# An antibody Fv against an archaeal Toprim domain

The starting design is an antibody Fv modelled against a Toprim domain-containing protein from unclassified Theionarchaea. All structures and binding effects described here are computed, and none is measured.

Target: MKENVLTLIESLKKEESAIILVEGQRDVVALRKLGINHDIKKISGKRVFDDLSFLKGKNVIILTDFDRNGRALFKRIRNELEVMGFSPNVYYWQQLKNATKGQIKGIEELSQFSE

Starting design: VH: QVQLVQSGAEVKKPGASVKVSCKASGYIFGGYYISWVRQAPGQGLEWMGVISADGTARYAQKLQGRVTMTTDTSTSTAYMELRSLRSDDTAVYYCARNYQYGIDVWGQGTTVTVSS VL: DIQMTQSPSSLSASVGDRVTITCRASEDVKFFLSWYQQKPGKAPKLLIYAADNLETGVPSRFSGSGSGTDFTLTISSLQPEDFATYYCQQAFGYRTFGQGTKLEIK

Modelled complex:
Amino acid sequence: MKENVLTLIESLKKEESAIILVEGQRDVVALRKLGINHDIKKISGKRVFDDLSFLKGKNVIILTDFDRNGRALFKRIRNELEVMGFSPNVYYWQQLKNATKGQIKGIEELSQFSE
Amino acid sequence: QVQLVQSGAEVKKPGASVKVSCKASGYIFGGYYISWVRQAPGQGLEWMGVISADGTARYAQKLQGRVTMTTDTSTSTAYMELRSLRSDDTAVYYCARNYQYGIDVWGQGTTVTVSS
Amino acid sequence: DIQMTQSPSSLSASVGDRVTITCRASEDVKFFLSWYQQKPGKAPKLLIYAADNLETGVPSRFSGSGSGTDFTLTISSLQPEDFATYYCQQAFGYRTFGQGTKLEIK
């Protein structure tokens, strides 16, 4: 588990022009502890996206939690982005969910692998 | 280098089906979508549809019901199948990678000829 | 589907000319518009994405502008290698191409 997660994190660091969409501030902190320096945007609760300008020209990566609510949010965000013409990168969410299967409920918990 | 390599030219009769393959290399296949675009002789580009690596596809309305797009992540290959072929399906068929709202890398094209 | 209409359908211009090609969408596509160049017998090549972002390796004489329904591709000083057909494509929801603009060099 840890080796697979860290391998995915190193690959994520190498993505170009990335912006990462997360649920909350604790997720931002966790990703920063892991050494992720990409732009990170927290998902707003009203409408998924009120202003799309922050996504312009970006490789959009969705990292919601892996529990039932996080999976539902992932599907909704992905669909909204696809309807608006984005092609979001879903690889890291899917692989991290599989690598942490049942052990980790959310992105916040990934910080345990930083040391 | 990012590359998309397509299967070879096909000659088909009306009513048949064709399946074109598109093998990707040089990038993480699972992170990107593949569009399929065709171009009839002397005509413009026609978008056929898009598929994500996990198999979720959207098709152009004109082709809905006749086209199926699939992926095989173990081989980093996308497929497009067009059924019930007609002579006006004669075209060059391209696969292409979606990136940052554009189609940044194109396959070499696959010529499909439909004739009696 | 969103209809994309390019103007003009064809044009002739001289080396050094400033060339402008327009693309109109039937619905608001925000900034989800790209421009492609295609030479005979070749696959298309991406020039501009997200309305005004120049793709890596594309000469700076190419530029894009616009948002919503009206978009423009500009070649500031036409070169002999710019003889090609140009397509716009909207990527809002489903993707549709314009009918193309054939640029001929005098």

Residues are numbered sequentially along each chain. Heavy-chain CDR-H1 and CDR-H2 face the target helices bearing R78, E82 and Y91. CDR-H3 and CDR-L3 meet the target's 84–88 loop, while CDR-L1 and CDR-L2 flank its K56. Each design is built on and compared with the template, the best design so far.

## CDR-H1 and CDR-H2

Heavy-chain Y33D/R58D gives a large predicted loss. In the template, Y33 hydrogen-bonds to target E82 and lies against S87 and P88, while R58 forms a salt bridge with E82. The mutant cannot be placed reliably, plausibly because two carboxylates now face an acidic residue.

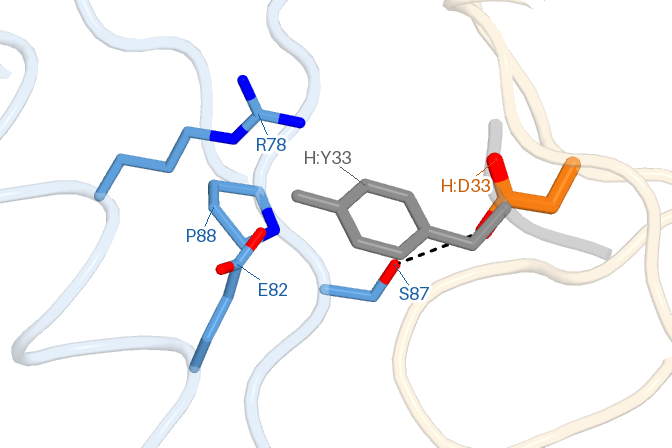
Heavy-chain Y33D near target R78, E82, S87 and P88, with the old side chain gray, the new one orange and target residues blue. Only one of the repeated predictions is pictured each time, with dashes for its possible hydrogen bonds; only those that persist from model to model count as bonds in the text.

Heavy-chain G30D/Y33L comes out far behind in the prediction. Leucine touches target E82 but cannot hydrogen-bond to it. The pose shifts, and although D30 gains a backbone hydrogen bond to target R78, heavy-chain S52 and D54 lose their bonds to that arginine.

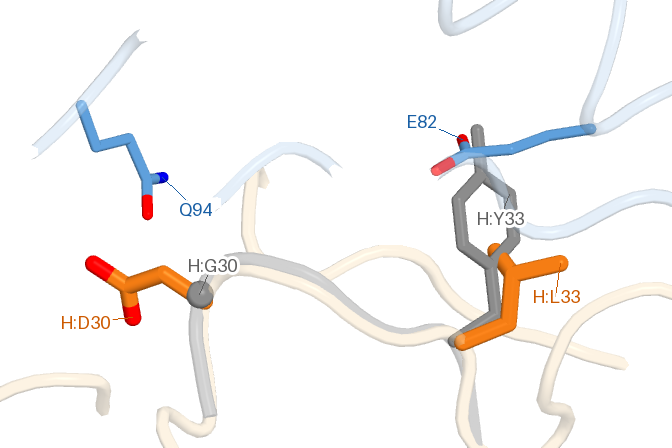
Heavy-chain G30D/Y33L with target E82 and Q94, the old binder superimposed on the new pose.

With heavy-chain G30S/G31P/D54E, predicted affinity is lower. Proline rests on target Y91, serine adds little, and glutamate preserves the aspartate's bonds to target R78 and Q94. Heavy-chain S52 loses its bond to R78, but contacts form elsewhere, leaving the cause unclear.

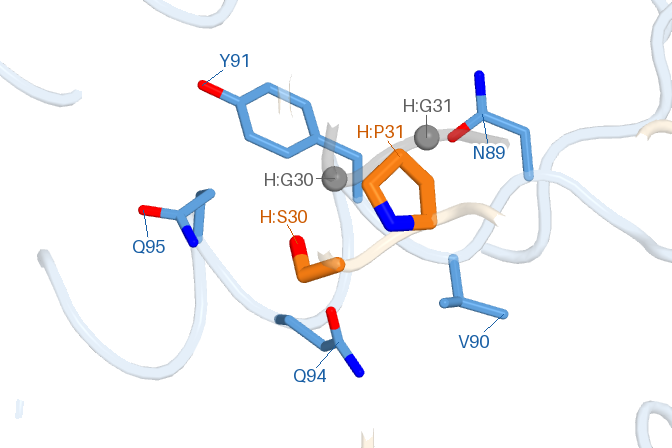
Heavy-chain G30S/G31P beside target N89, V90, Y91, Q94 and Q95.

## CDR-H3 and CDR-L3

Heavy-chain Y99H with light-chain R95K gives a predicted gain and becomes the template. Histidine gives up the tyrosine's contacts with target E16 and N59. Lysine keeps the arginine's hydrogen bond to the target G85 backbone and settles against that residue, but drops the bond to S87. These contacts do not readily explain the gain.

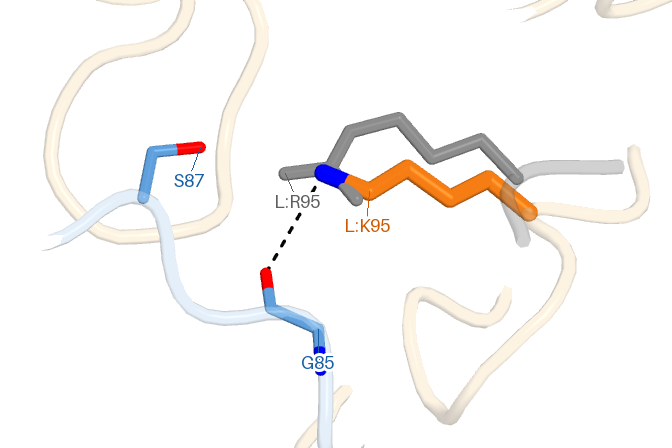
Light-chain R95K with target G85 and S87.

## The two flanks of the site

Heavy-chain Y33N/D54E with light-chain D52Y scores far below the template, and no dependable pose emerges. The mutations remove both the ring lying on target S87 and P88 and the charge paired with target K56. Either could matter, whereas E54 has already proved able to keep its contacts in a model.

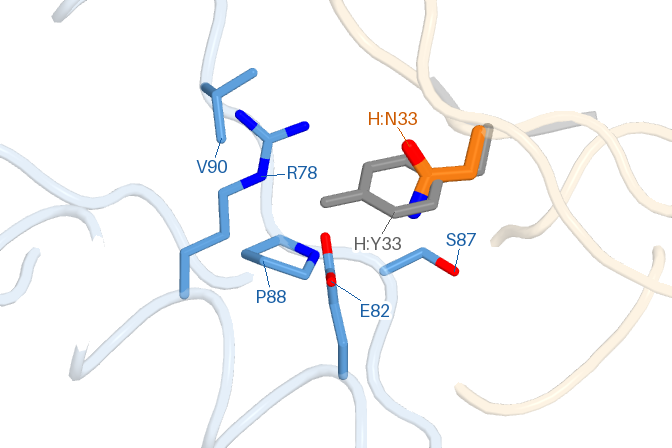
Heavy-chain Y33N superimposed on the earlier pose, with target R78, E82, S87, P88 and V90.

A large predicted loss follows heavy-chain G30F with light-chain F31Q/F32V. The new phenylalanine reaches target V90 and Y91, but the light chain loses two rings that covered target L52, K56 and F86. Glutamine bonds to K56 and valine touches M84, probably poor compensation for that nonpolar cover.

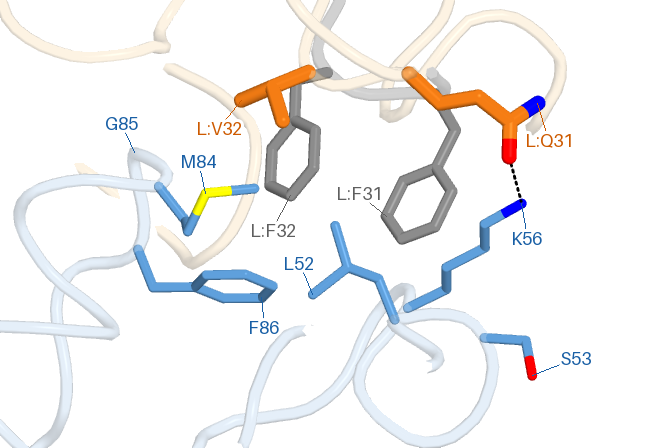
Light-chain F31Q/F32V with target L52, S53, K56, M84, G85 and F86.

Heavy-chain I28W/G31Q/T56W is far inferior by the score. All three larger side chains find partners: W28 and Q31 at target Y91, W56 at target N79 and E82. Yet heavy-chain Y33 trades its contacts with target E82, S87 and P88 for R78, suggesting that the added bulk displaces it.

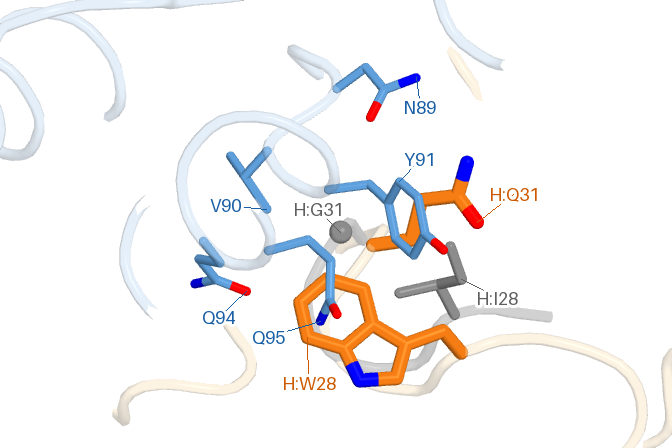
Heavy-chain I28W/G31Q with target N89, V90, Y91, Q94 and Q95, the old binder superimposed on the new pose.

Predicted affinity is much lower for heavy-chain Y32K with light-chain F31I. Heavy-chain position 32 only grazes the target with either residue. Isoleucine, however, loses the phenylalanine's packing on target L52 and K56, so the missing ring is the more visible explanation.

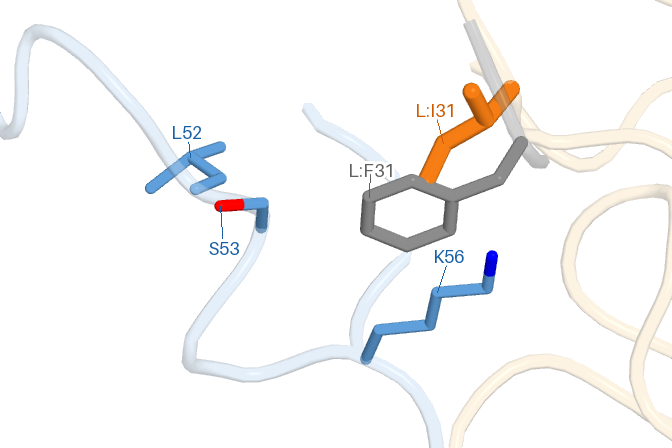
Light-chain F31I beside target L52, S53 and K56.

## The target's 82–88 segment

Heavy-chain Y33L/Y101R with light-chain A91V falls far behind in the prediction. Leucine merely brushes target S87, arginine abandons the tyrosine's contact with target F86, and valine remains marginal. Hydrogen bonds to target R78, S87 and Q94 also disappear, consistent with a loosened heavy chain.

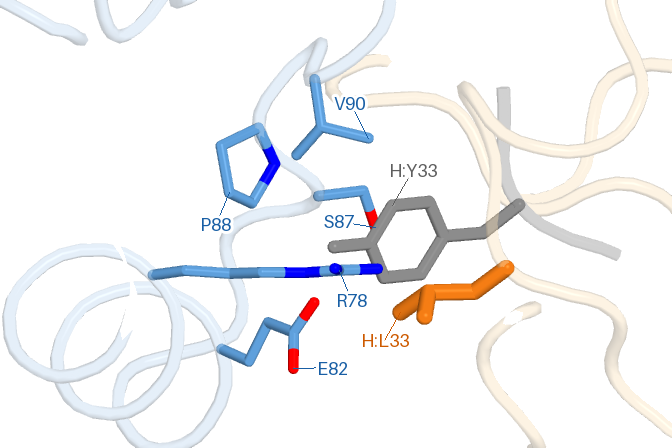
Heavy-chain Y33L with target R78, E82, S87, P88 and V90.

Heavy-chain I28H/Y33K with light-chain A50Y produces a large predicted loss and an uncertain pose. The replaced residues packed against target Y91, the 82–88 segment and K56, respectively. Lysine could in principle pair with target E82, but lacks the tyrosine's flat surface.

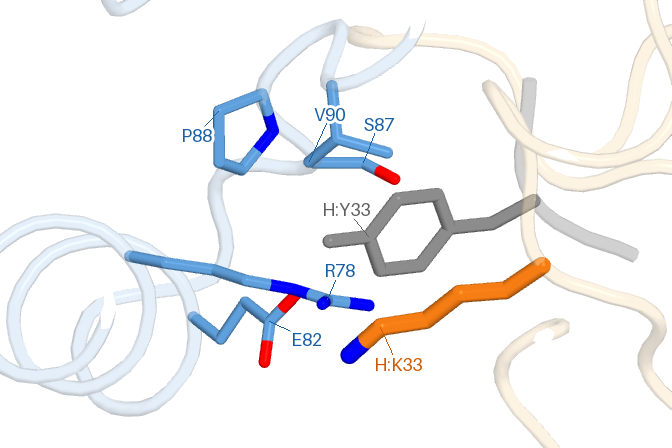
Heavy-chain Y33K with target R78, E82, S87, P88 and V90.

## The target's Y91 helix and M84

Heavy-chain G31K with light-chain F32L/F92Y comes out ahead in the prediction, and all three mutations enter the template. Where glycine hardly reached the target, lysine forms a salt bridge with E15, lies along Y91 and Y92, and hydrogen-bonds to Y92. On the light chain, L32 keeps target F86 but loses L52, and Y92 still covers target M84. The lysine is the likeliest contributor, though it is not tested alone.

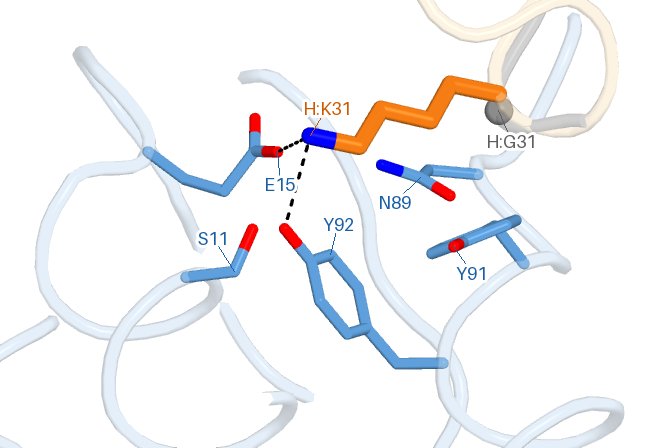
Heavy-chain G31K with target S11, E15, N89, Y91 and Y92.

Heavy-chain G30A/T56N with light-chain Y92F leaves predicted affinity essentially unchanged, and the template stays. Alanine adds packing on target Y91, and asparagine bonds to target E82, which threonine only skimmed. Phenylalanine covers target M84 as tyrosine does, suggesting that the hydroxyl is dispensable.

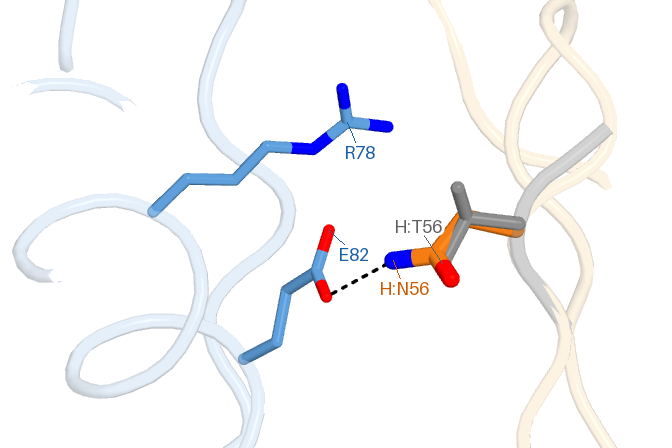
Heavy-chain T56N near target R78 and E82.

## Around target R78 and E82

Heavy-chain Y33R/T56L scores far below the template. Arginine forms a salt bridge with target E82 and bonds to the S87 and P88 backbone, but brings its positive charge close to target R78. Since position 56 remains peripheral, the lost ring and this repulsion are the probable causes, although light-chain bonds to target K56 also vanish.

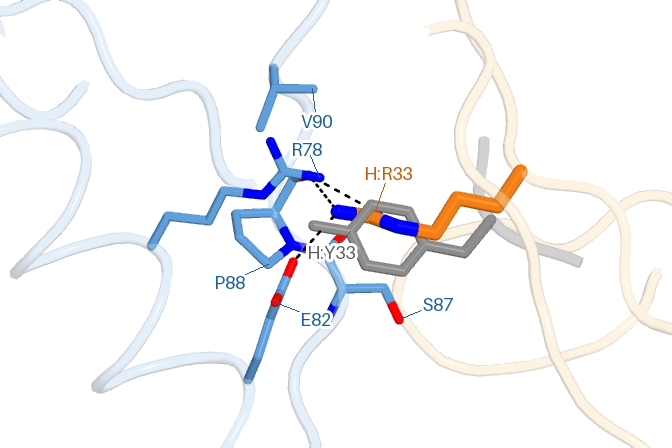
Heavy-chain Y33R with target R78, E82, S87, P88 and V90.

The prediction is about level for heavy-chain R58N with light-chain N53K/A91S, which is not carried forward. N58 largely withdraws from target E82, K53 loses the asparagine's hydrogen bond to target K56, and S91 stays marginal. Those contacts appear expendable here, or are offset by a new bond from heavy-chain Q100 to the target S87 backbone.

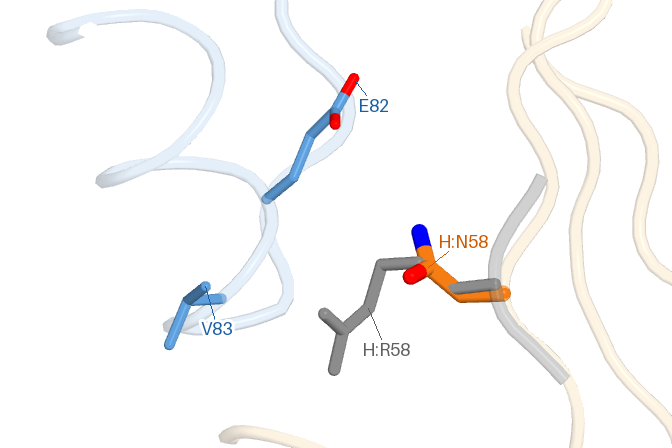
Heavy-chain R58N beside target E82 and V83.

## Target S87 and the loop around K56

Predicted affinity is higher with heavy-chain G30A/N98Q/G102Y, which becomes the template. A30 again meets target Y91, Q98 packs against target S87 and bonds to it through the backbone, and position 102 still makes no stable contact. Nearby, heavy-chain H99 and Q100 gain contacts with target N59, and Q100 pairs backbones with S87. Because G30A also appears in a neutral design, a reseated CDR-H3 seems the better explanation.

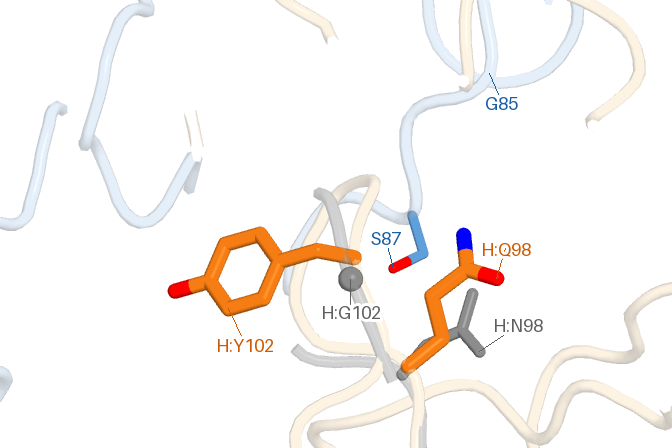
Heavy-chain N98Q/G102Y with target G85 and S87.

Heavy-chain R58K with light-chain Y49K/A50L is inferior by the score. K58 loses the arginine's hold on target E82, K49 finds no lasting partner, and L50 still touches target K56 but without the backbone hydrogen bond. Heavy-chain Q100 also loses contacts with target N59, V60 and S87, which may matter more, given the earlier tolerance of R58N.

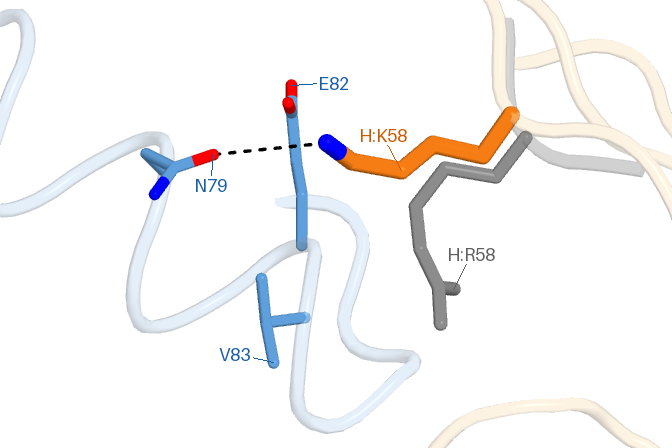
Heavy-chain R58K near target N79, E82 and V83.

Light-chain F31Y/A50S makes little predicted difference and is not retained. Tyrosine keeps the ring against target L52 and K56 and adds hydrogen bonds to their backbones. Serine still touches K56, but its backbone bond is lost, as is the bond from light-chain N53, so the changes may cancel.

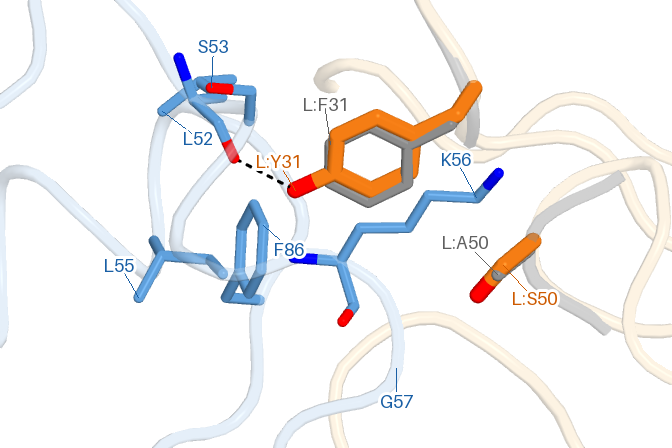
Light-chain F31Y/A50S with target L52, S53, L55, K56, G57 and F86.

## What the target asks of a binder

The best design carries heavy-chain G30A/G31K/N98Q/Y99H/G102Y and light-chain F32L/F92Y/R95K. It has a confidently modelled interface and scores far above the starting design.

Final design: VH: QVQLVQSGAEVKKPGASVKVSCKASGYIFAKYYISWVRQAPGQGLEWMGVISADGTARYAQKLQGRVTMTTDTSTSTAYMELRSLRSDDTAVYYCARQHQYYIDVWGQGTTVTVSS VL: DIQMTQSPSSLSASVGDRVTITCRASEDVKFLLSWYQQKPGKAPKLLIYAADNLETGVPSRFSGSGSGTDFTLTISSLQPEDFATYYCQQAYGYKTFGQGTKLEIK

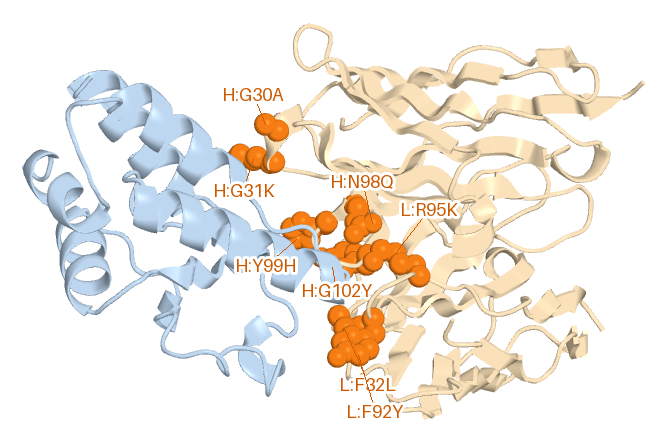
The final complex, with the target pale blue, the binder pale orange and side chains that differ from the start as orange spheres.

The predictions favor tyrosine at heavy-chain 33, bonding to target E82 and lying against S87. Every design that replaces it shows a large predicted loss, though always alongside other mutations. They also favor an aromatic ring at light-chain 31, over target L52 and K56. Nonpolar cover of target F86 and M84 comes from heavy-chain Y101, leucine or phenylalanine at light-chain 32, and either tested ring at light-chain 92.

Among polar positions, the favored designs place lysine at heavy-chain 31 beside target E15 and Y92, and glutamines at heavy-chain 98 and 100 along target S87. Light-chain K95 bonds to the target G85 backbone, while aspartates at heavy-chain 54 and light-chain 52 pair with target R78 and K56.

The predictions argue against like charges near target R78 or E82, smaller non-aromatic residues at light-chain 31, and several bulky additions at once to CDR-H1 and CDR-H2. New peripheral contacts do not appear to make up for disturbing the central aromatic ones.